User: The target is a ribbon-helix-helix domain-containing protein from Alphaproteobacteria: MKKRSVTIHGHRTSISLEDPFWDSLNEIATKRGQSLASLITEIDKNRDGGLSSALRLFVFAELTQNDNG

The starting design is an antibody Fv: VH: EVQLVQSGAEVKKPGSSVKVSCKASGGSDYIILFSWVRQAPGQGLEWMGVIEASHGITNYAQKFQGRVTITADESTSTAYMELSSLRSEDTAVYYCARRDVSVGDRIEFKYWGQGTLVTVSS VL: NFMLTQPHSVSESPGKTVTISCTRSSGSITSQSVQWYQQRPGSAPTTVIYDNNIRRSGVPDRFSGSIDSSSNSASLTISGLKTEDEADYYCQSYDSSTKERVFGGGTKLTVL

In silico complex, binder last:
């Protein structure tokens, strides 16, 4: 578990995520052609709980989906 | 190389529950997904659900929603599948499968257990 | 949700080529990747093809996968058939609306 800083809505926000979840999140942002901060901002808008939990749920949904490129 | 060893065959009565275990030879620094797939005698493969091992995030096939519970114990590298309200049509071989999510590895059912026969008879 | 339809059985002589089809009933076959599994009698399935056409390491190059969008189908082609290829073969894809894996009904390959 590592703390990481991103800017959301103009504010620096600290996020605690395990390395493999963080790495997956970065890969998803890269594949979509968007910044990590932009992706996290989108996930934050729709979250129902804590941000780290929402990020893990998002990564889980992406990993269990077999999108064809 | 990860090996998955499942618990032994079981004979169950209708209306009871069964819990099958799947012990992996080791953990991983990657995200670990365990899936359960069953195969009735002489029939095809049927996906039941998946769990992310470290946080217990699950997704179940709609057919089994309400009857299946998939859990994982990260400390023992073991996944479990429990199926309740058993019927004769639940007689099948139950397989666990595992994916370690790493860059460039997109094989969802990369490692398979040997299968566990569950027989439901009255 | 959708189904994947495979022929129940196919057969061919050693050294020949066989193609096993996998037709998607609704939605596009191209929307999600297709995997292929081999299952010998009494054994767990093993992945032979993933992401439509990529062979798993150790799988002979006489196995190949393809997609035909016009027939809304995937195919597994096995050339140079050997008796050891005799097995059941399953295609599999993902249903994004239900978030479920969908397997085809399976095809028994007999090498005569």
């Amino acid at each position: 578990m590592k703390k990481r800083s991103v800017t959301i809505h103009g504010h620096r926000t600290s996020i605690s995520l395990e390395d493999p979840f963080w790495d997956s999140l970065n890969e998803i942002a890269t594949k979509r052609g968007q910044s990590l901060a932009s992706l996290i901002t989108e996930i934050d808008k729709n979250r129902d709980g804590g941000l780290s939990s929402a990020l893990r749920l998002f990564v889980f949904a992406e990993l269990t989906q077999n999108d064809n490129g | 190389e990860v090996q998955l060893v499942q618990s032994g065959a079981e004979v169950k009565k209708p209306g009871s529950s069964v819990k099958v275990s799947c012990k992996a030879s080791g953990g991983s620094d990657y995200i670990i997904l365990f899936s359960w797939v069953r195969q009735a005698p002489g029939q095809g493969l049927e996906w039941m659900g998946v769990i992310e091992a470290s946080h217990g995030i699950t997704n179940y096939a709609q057919k089994f929603q309400g009857r299946v519970t998939i859990t994982a114990d990260e400390s023992t590298s073991t996944a479990y599948m429990e199926l309740s309200s058993l019927r004769s049509e639940d007689t099948a071989v139950y397989y666990c499968a595992r994916r370690d999510v790493s860059v460039g590895d997109r094989i969802e059912f990369k490692y398979w257990g040997q299968g566990t026969l569950v027989t439901v008879s009255s | 949700n959708f189904m994947l339809t495979q022929p129940h059985s196919v057969s061919e002589s050693p050294g020949k080529t066989v193609t096993i089809s996998c037709t998607r009933s609704s939605g596009s076959i191209t929307s999600q990747s297709v995997q292929w599994y081999q299952q010998r009698p009494g054994s767990a399935p093993t992945t032979v093809i993933y992401d439509n056409n990529i062979r798993r390491s150790g799988v002979p190059d006489r196995f190949s996968g393809s997609i035909d969008s016009s027939s809304n189908s995937a195919s597994l082609t096995i050339s140079g058939l050997k008796t050891e290829d005799e097995a059941d073969y399953y295609c599999q894809s993902y249903d994004s609306s239900t978030k479920e894996r969908v397997f085809g009904g399976g095809t028994k390959l007999t090498v005569l």

How does it sit on the target?

Advisor: All structures and binding outcomes here are computational estimates, and none has been measured. Numbering is sequential along each chain.

VH covers a largely hydrophobic helical patch. VH I31 lies against target P20, F21 and L63, while VH L33, E52, I57 and N59 surround target F60. VL meets the polar stretch from target T64 to N68, where a helix runs into a loop, mostly through hydrogen bonds. Each trial is compared with the parent, the best design so far.

User: VH H55 hydrogen-bonds to target E18 and R56 and rests against F21, while VH V101 touches target L63. Suppose VH H55->A and V101->W are introduced. What happens to binding?

Advisor: It likely weakens greatly, and the model finds no reliable placement for the Fv. Alanine cannot make histidine's hydrogen bonds, and tryptophan may be too bulky, but their effects cannot be separated.

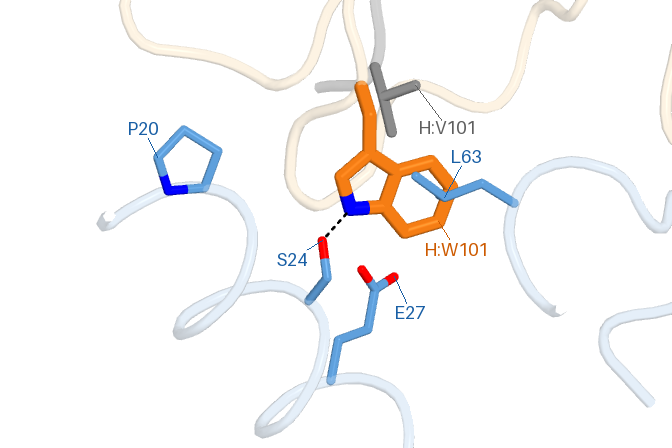
VH V101->W near target P20, S24, E27 and L63, with the old side chain gray, the new one orange and target residues blue. Only one of the repeated predictions is pictured each time, with dashes for its possible hydrogen bonds; the text counts only contacts that most of the models share.

User: VH L33 touches target F60, and VL N52 hydrogen-bonds to target N68. With VH L33->V and VL N52->Y, does the binder hold on more firmly?

Advisor: No, far less firmly in the prediction, with no convincing bound arrangement. Valine may fall short of target F60, tyrosine may crowd the target loop, or both.

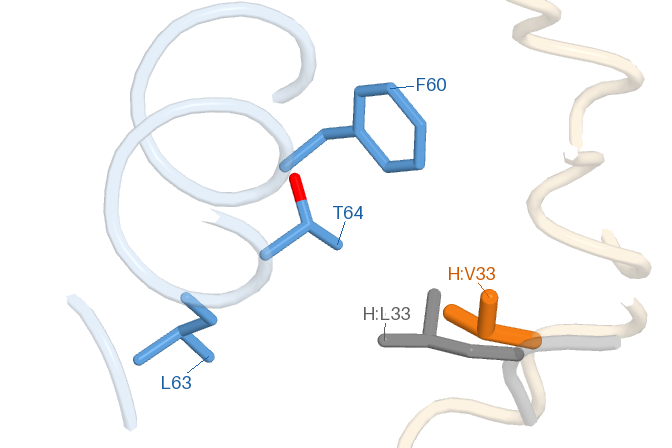
VH L33->V near target F60, L63 and T64.

User: VL R101, in CDR-L3, lies against target T64 and hydrogen-bonds to its backbone. Is VL R101->Q worth keeping?

Advisor: Yes, predicted binding improves, and this becomes the parent. Glutamine keeps the backbone bond, while VL Q32 and S33 gain hydrogen bonds to the backbone of target N66. A shorter, neutral side chain may let the target loop settle against VL.

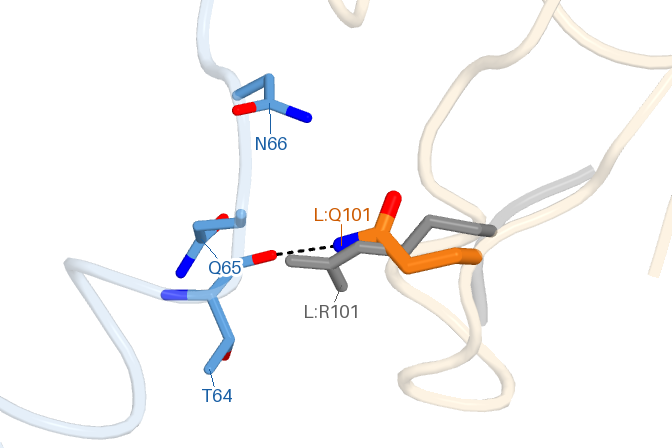
VL R101->Q near target T64, Q65 and N66.

User: VL T30, in CDR-L1, hydrogen-bonds through its backbone to target N68. Is the VL T30->Y variant a weaker or stronger partner?

Advisor: Neither, by the prediction, so the parent stays. Tyrosine keeps the same bond, and its ring finds no steady contact.

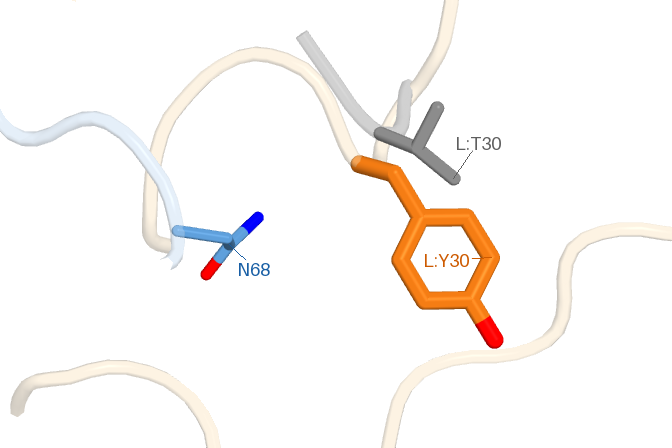
VL T30->Y beside target N68.

User: Should VL T30->H, at that same backbone contact with target N68, be considered a downgrade?

Advisor: No, it is computed to be a lateral move, and threonine stays. The bond persists again, suggesting that the side chain matters little because the main chain makes the contact.

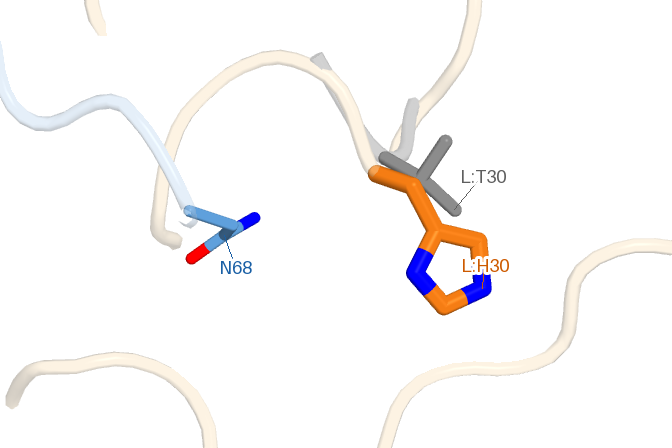
VL T30->H beside target N68.

User: VL Q32, also in CDR-L1, touches target N66 and hydrogen-bonds with N66, D67 and N68. Should VL Q32->K be avoided?

Advisor: No, it boosts predicted binding and joins the parent. Lysine gives up the target N66 contacts but forms a salt bridge with D67 and a hydrogen bond to Q65, while its backbone still bonds to N68. Pairing a positive charge with the aspartate probably explains the gain.

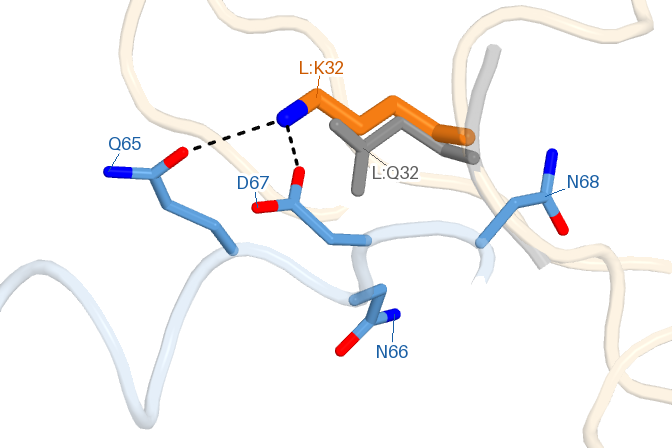
VL Q32->K near target Q65, N66, D67 and N68.

User: VH I31, in CDR-H1, nestles against target P20, F21 and L63. Suppose VH I31->V is introduced. What happens?

Advisor: Binding is expected to weaken, so isoleucine stays. Valine reaches the same residues but, being a carbon smaller, probably fills the hydrophobic space less snugly.

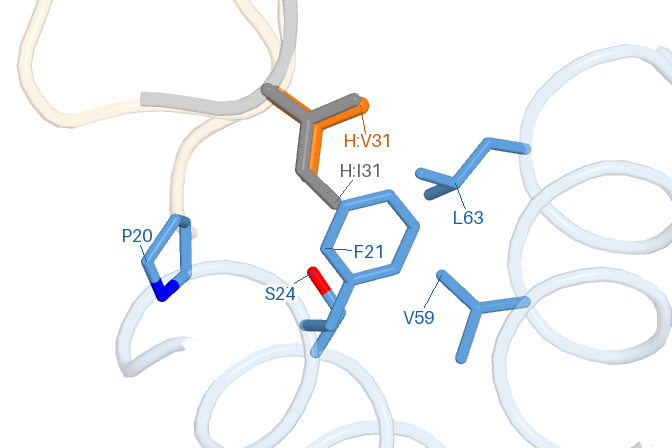
VH I31->V near target P20, F21, S24, V59 and L63.

User: VH F34, in CDR-H1, has no lasting target contact, and VH V103, in CDR-H3, only grazes target E27. With VH F34->Y and V103->P, does the binder hold on more firmly?

Advisor: Yes, more firmly as modelled, and both mutations enter the parent. Neither new residue touches the target consistently, and VH H55 loses its packing against target E18, so the contacts do not explain the gain. Proline might stiffen CDR-H3, but neither mutation can be credited alone.

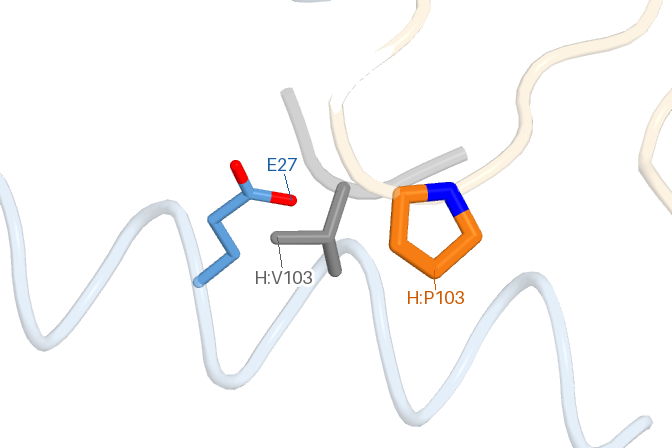
VH V103->P near target E27.

User: VH D29 brushes target P20, and VH E52, in CDR-H2, lies against target F21 and F60. Are VH D29->M and E52->Y worth adopting together?

Advisor: No, predicted binding declines sharply, and no trustworthy complex emerges. Tyrosine may be too large for the space beside the two phenylalanines, though the methionine could also be responsible.

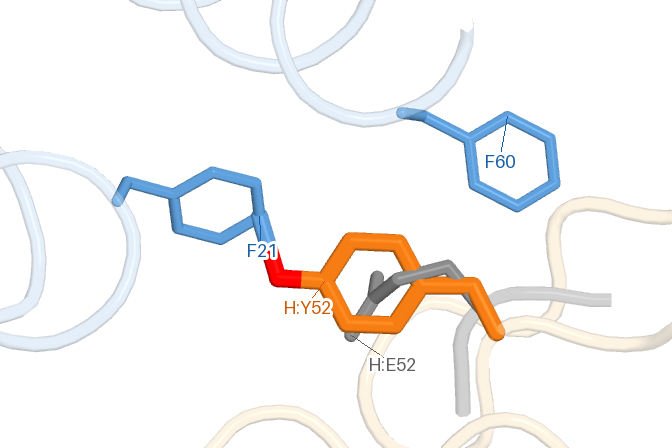
VH E52->Y near target F21 and F60.

User: VH Y30, in CDR-H1, only skims target P20. Is the VH Y30->R variant a weaker or stronger partner?

Advisor: Apparently neither, in the model, so the parent stands. Arginine skims the same proline, and VL K32 and S33 pick up packing against target N66. The position is probably too peripheral to matter much.

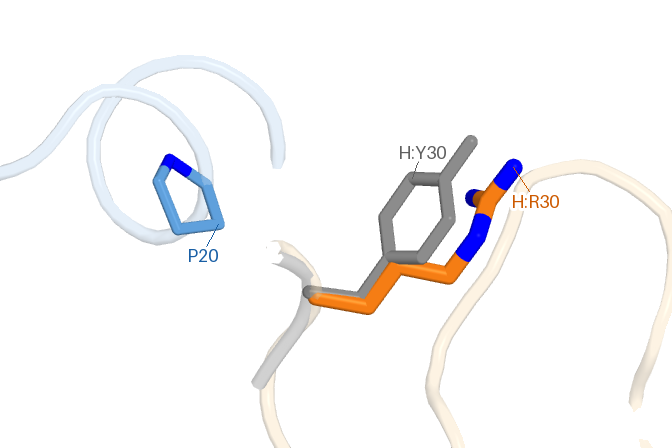
VH Y30->R near target P20.

User: VH R99, in CDR-H3, hydrogen-bonds to the backbone of target L63. Is VH R99->E a downgrade from the parent?

Advisor: No, the prediction is essentially level, and the mutation is not carried forward. Glutamate makes no stable target contact, but VH R106 now lies against target L63 and bonds to its backbone. VH R106 also loses its bond to the target D67 backbone and its closeness to the like-charged target K31. This rearrangement may offset the loss.

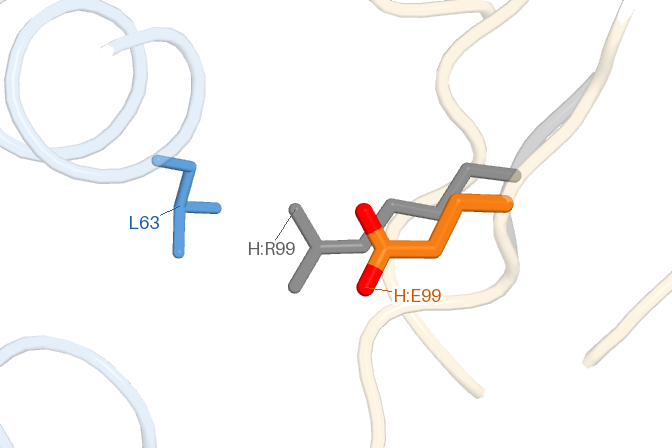
VH R99->E near target L63.

User: Should VH R99->L, replacing that same partner of the target L63 backbone, be avoided?

Advisor: Yes, computed binding drops steeply. Leucine also lacks a steady contact, and VH R106 again loses its bond to target D67, this time without taking over at L63. The comparison with glutamate suggests that the target L63 backbone needs a partner, whichever residue supplies it.

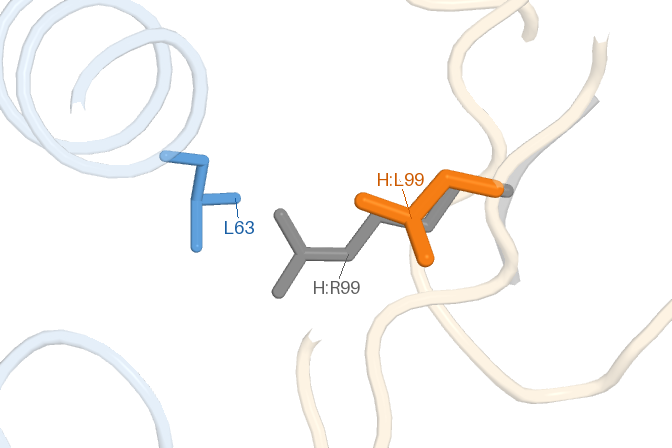
VH R99->L near target L63.

User: VH I57, in CDR-H2, rests on target R56, L57 and F60. Suppose VH I57->F is introduced. What happens to binding?

Advisor: Little change is predicted, and the parent stays. Phenylalanine covers the same residues, so there seems to be room for a ring but no benefit from it.

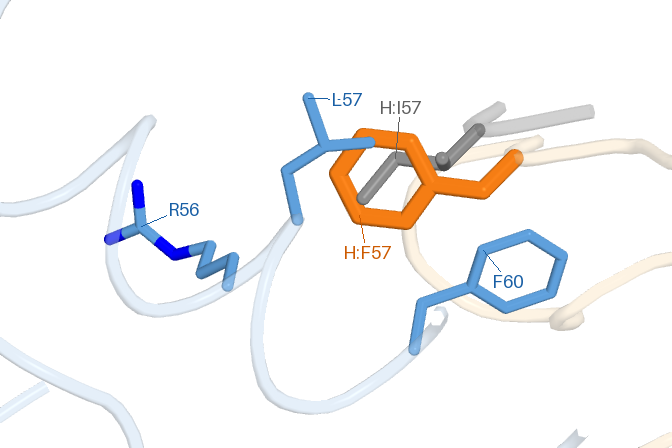
VH I57->F near target R56, L57 and F60.

User: With VH I57->L over that same target surface, does the binder hold on more firmly?

Advisor: No, about as firmly as before in the model, so isoleucine remains. Leucine also touches target R56, L57 and F60, suggesting that this spot accepts hydrophobic side chains of several shapes.

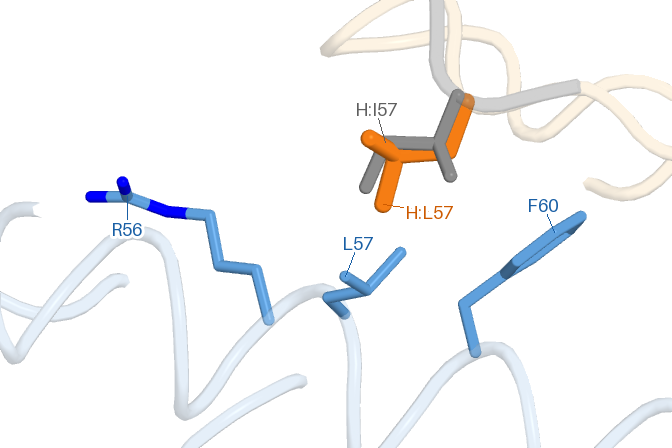
VH I57->L near target R56, L57 and F60.

User: VL K32 forms a salt bridge with target D67 and a hydrogen bond to Q65. Is VL K32->N worth keeping?

Advisor: No, predicted binding declines. Asparagine bonds to the backbone of target Q65, but the salt bridge disappears, as does a hydrogen bond from VL Q101 to target N66. Both neutral amides trail lysine here, which points to its charge and reach.

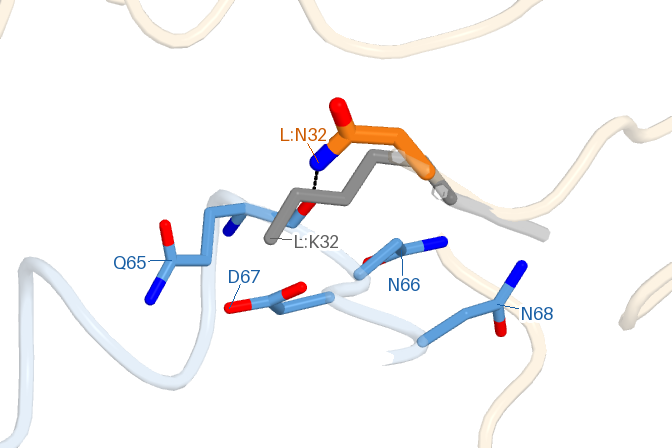
VL K32->N near target Q65, N66, D67 and N68.

User: Which design is best overall?

Advisor: It carries VH F34->Y and V103->P with VL Q32->K and R101->Q. Its interface is confidently modelled, and it is predicted to bind far better than the start: VH: EVQLVQSGAEVKKPGSSVKVSCKASGGSDYIILYSWVRQAPGQGLEWMGVIEASHGITNYAQKFQGRVTITADESTSTAYMELSSLRSEDTAVYYCARRDVSPGDRIEFKYWGQGTLVTVSS VL: NFMLTQPHSVSESPGKTVTISCTRSSGSITSKSVQWYQQRPGSAPTTVIYDNNIRRSGVPDRFSGSIDSSSNSASLTISGLKTEDEADYYCQSYDSSTKEQVFGGGTKLTVL

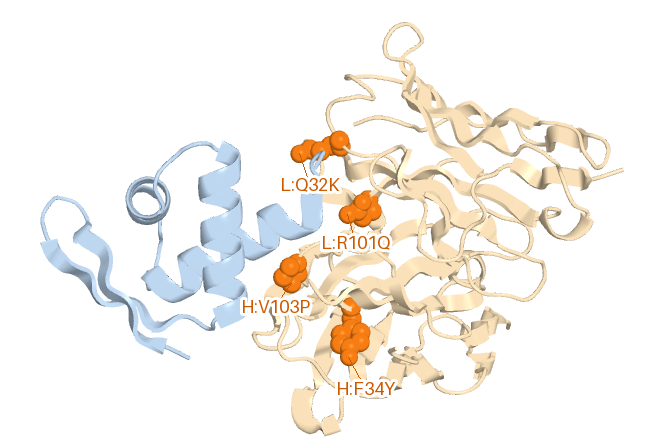
The whole final complex, with the target pale blue, the binder pale orange and side chains that differ from the start as orange spheres.

User: What does this target want from a binder?

Advisor: The predictions favor close packing on target F21, F60 and L63, with isoleucine over valine at VH 31 and a sizeable hydrophobic residue at VH 57. Along the polar stretch, they favor lysine at VL 32 opposite target D67 and glutamine at VL 101 beside T64. The target L63 backbone appears to need a hydrogen-bond donor, which VH R99 supplies. VH Y34 and P103 help when introduced together, while the mutations at position 30 of either chain change little.

The predictions argue against leucine at VH 99 and neutral amides at VL 32. They also favor leaving VH L33, E52, H55 and V101 and VL N52 intact, neither trimmed nor replaced by bulky aromatics, although that evidence comes only from paired mutations.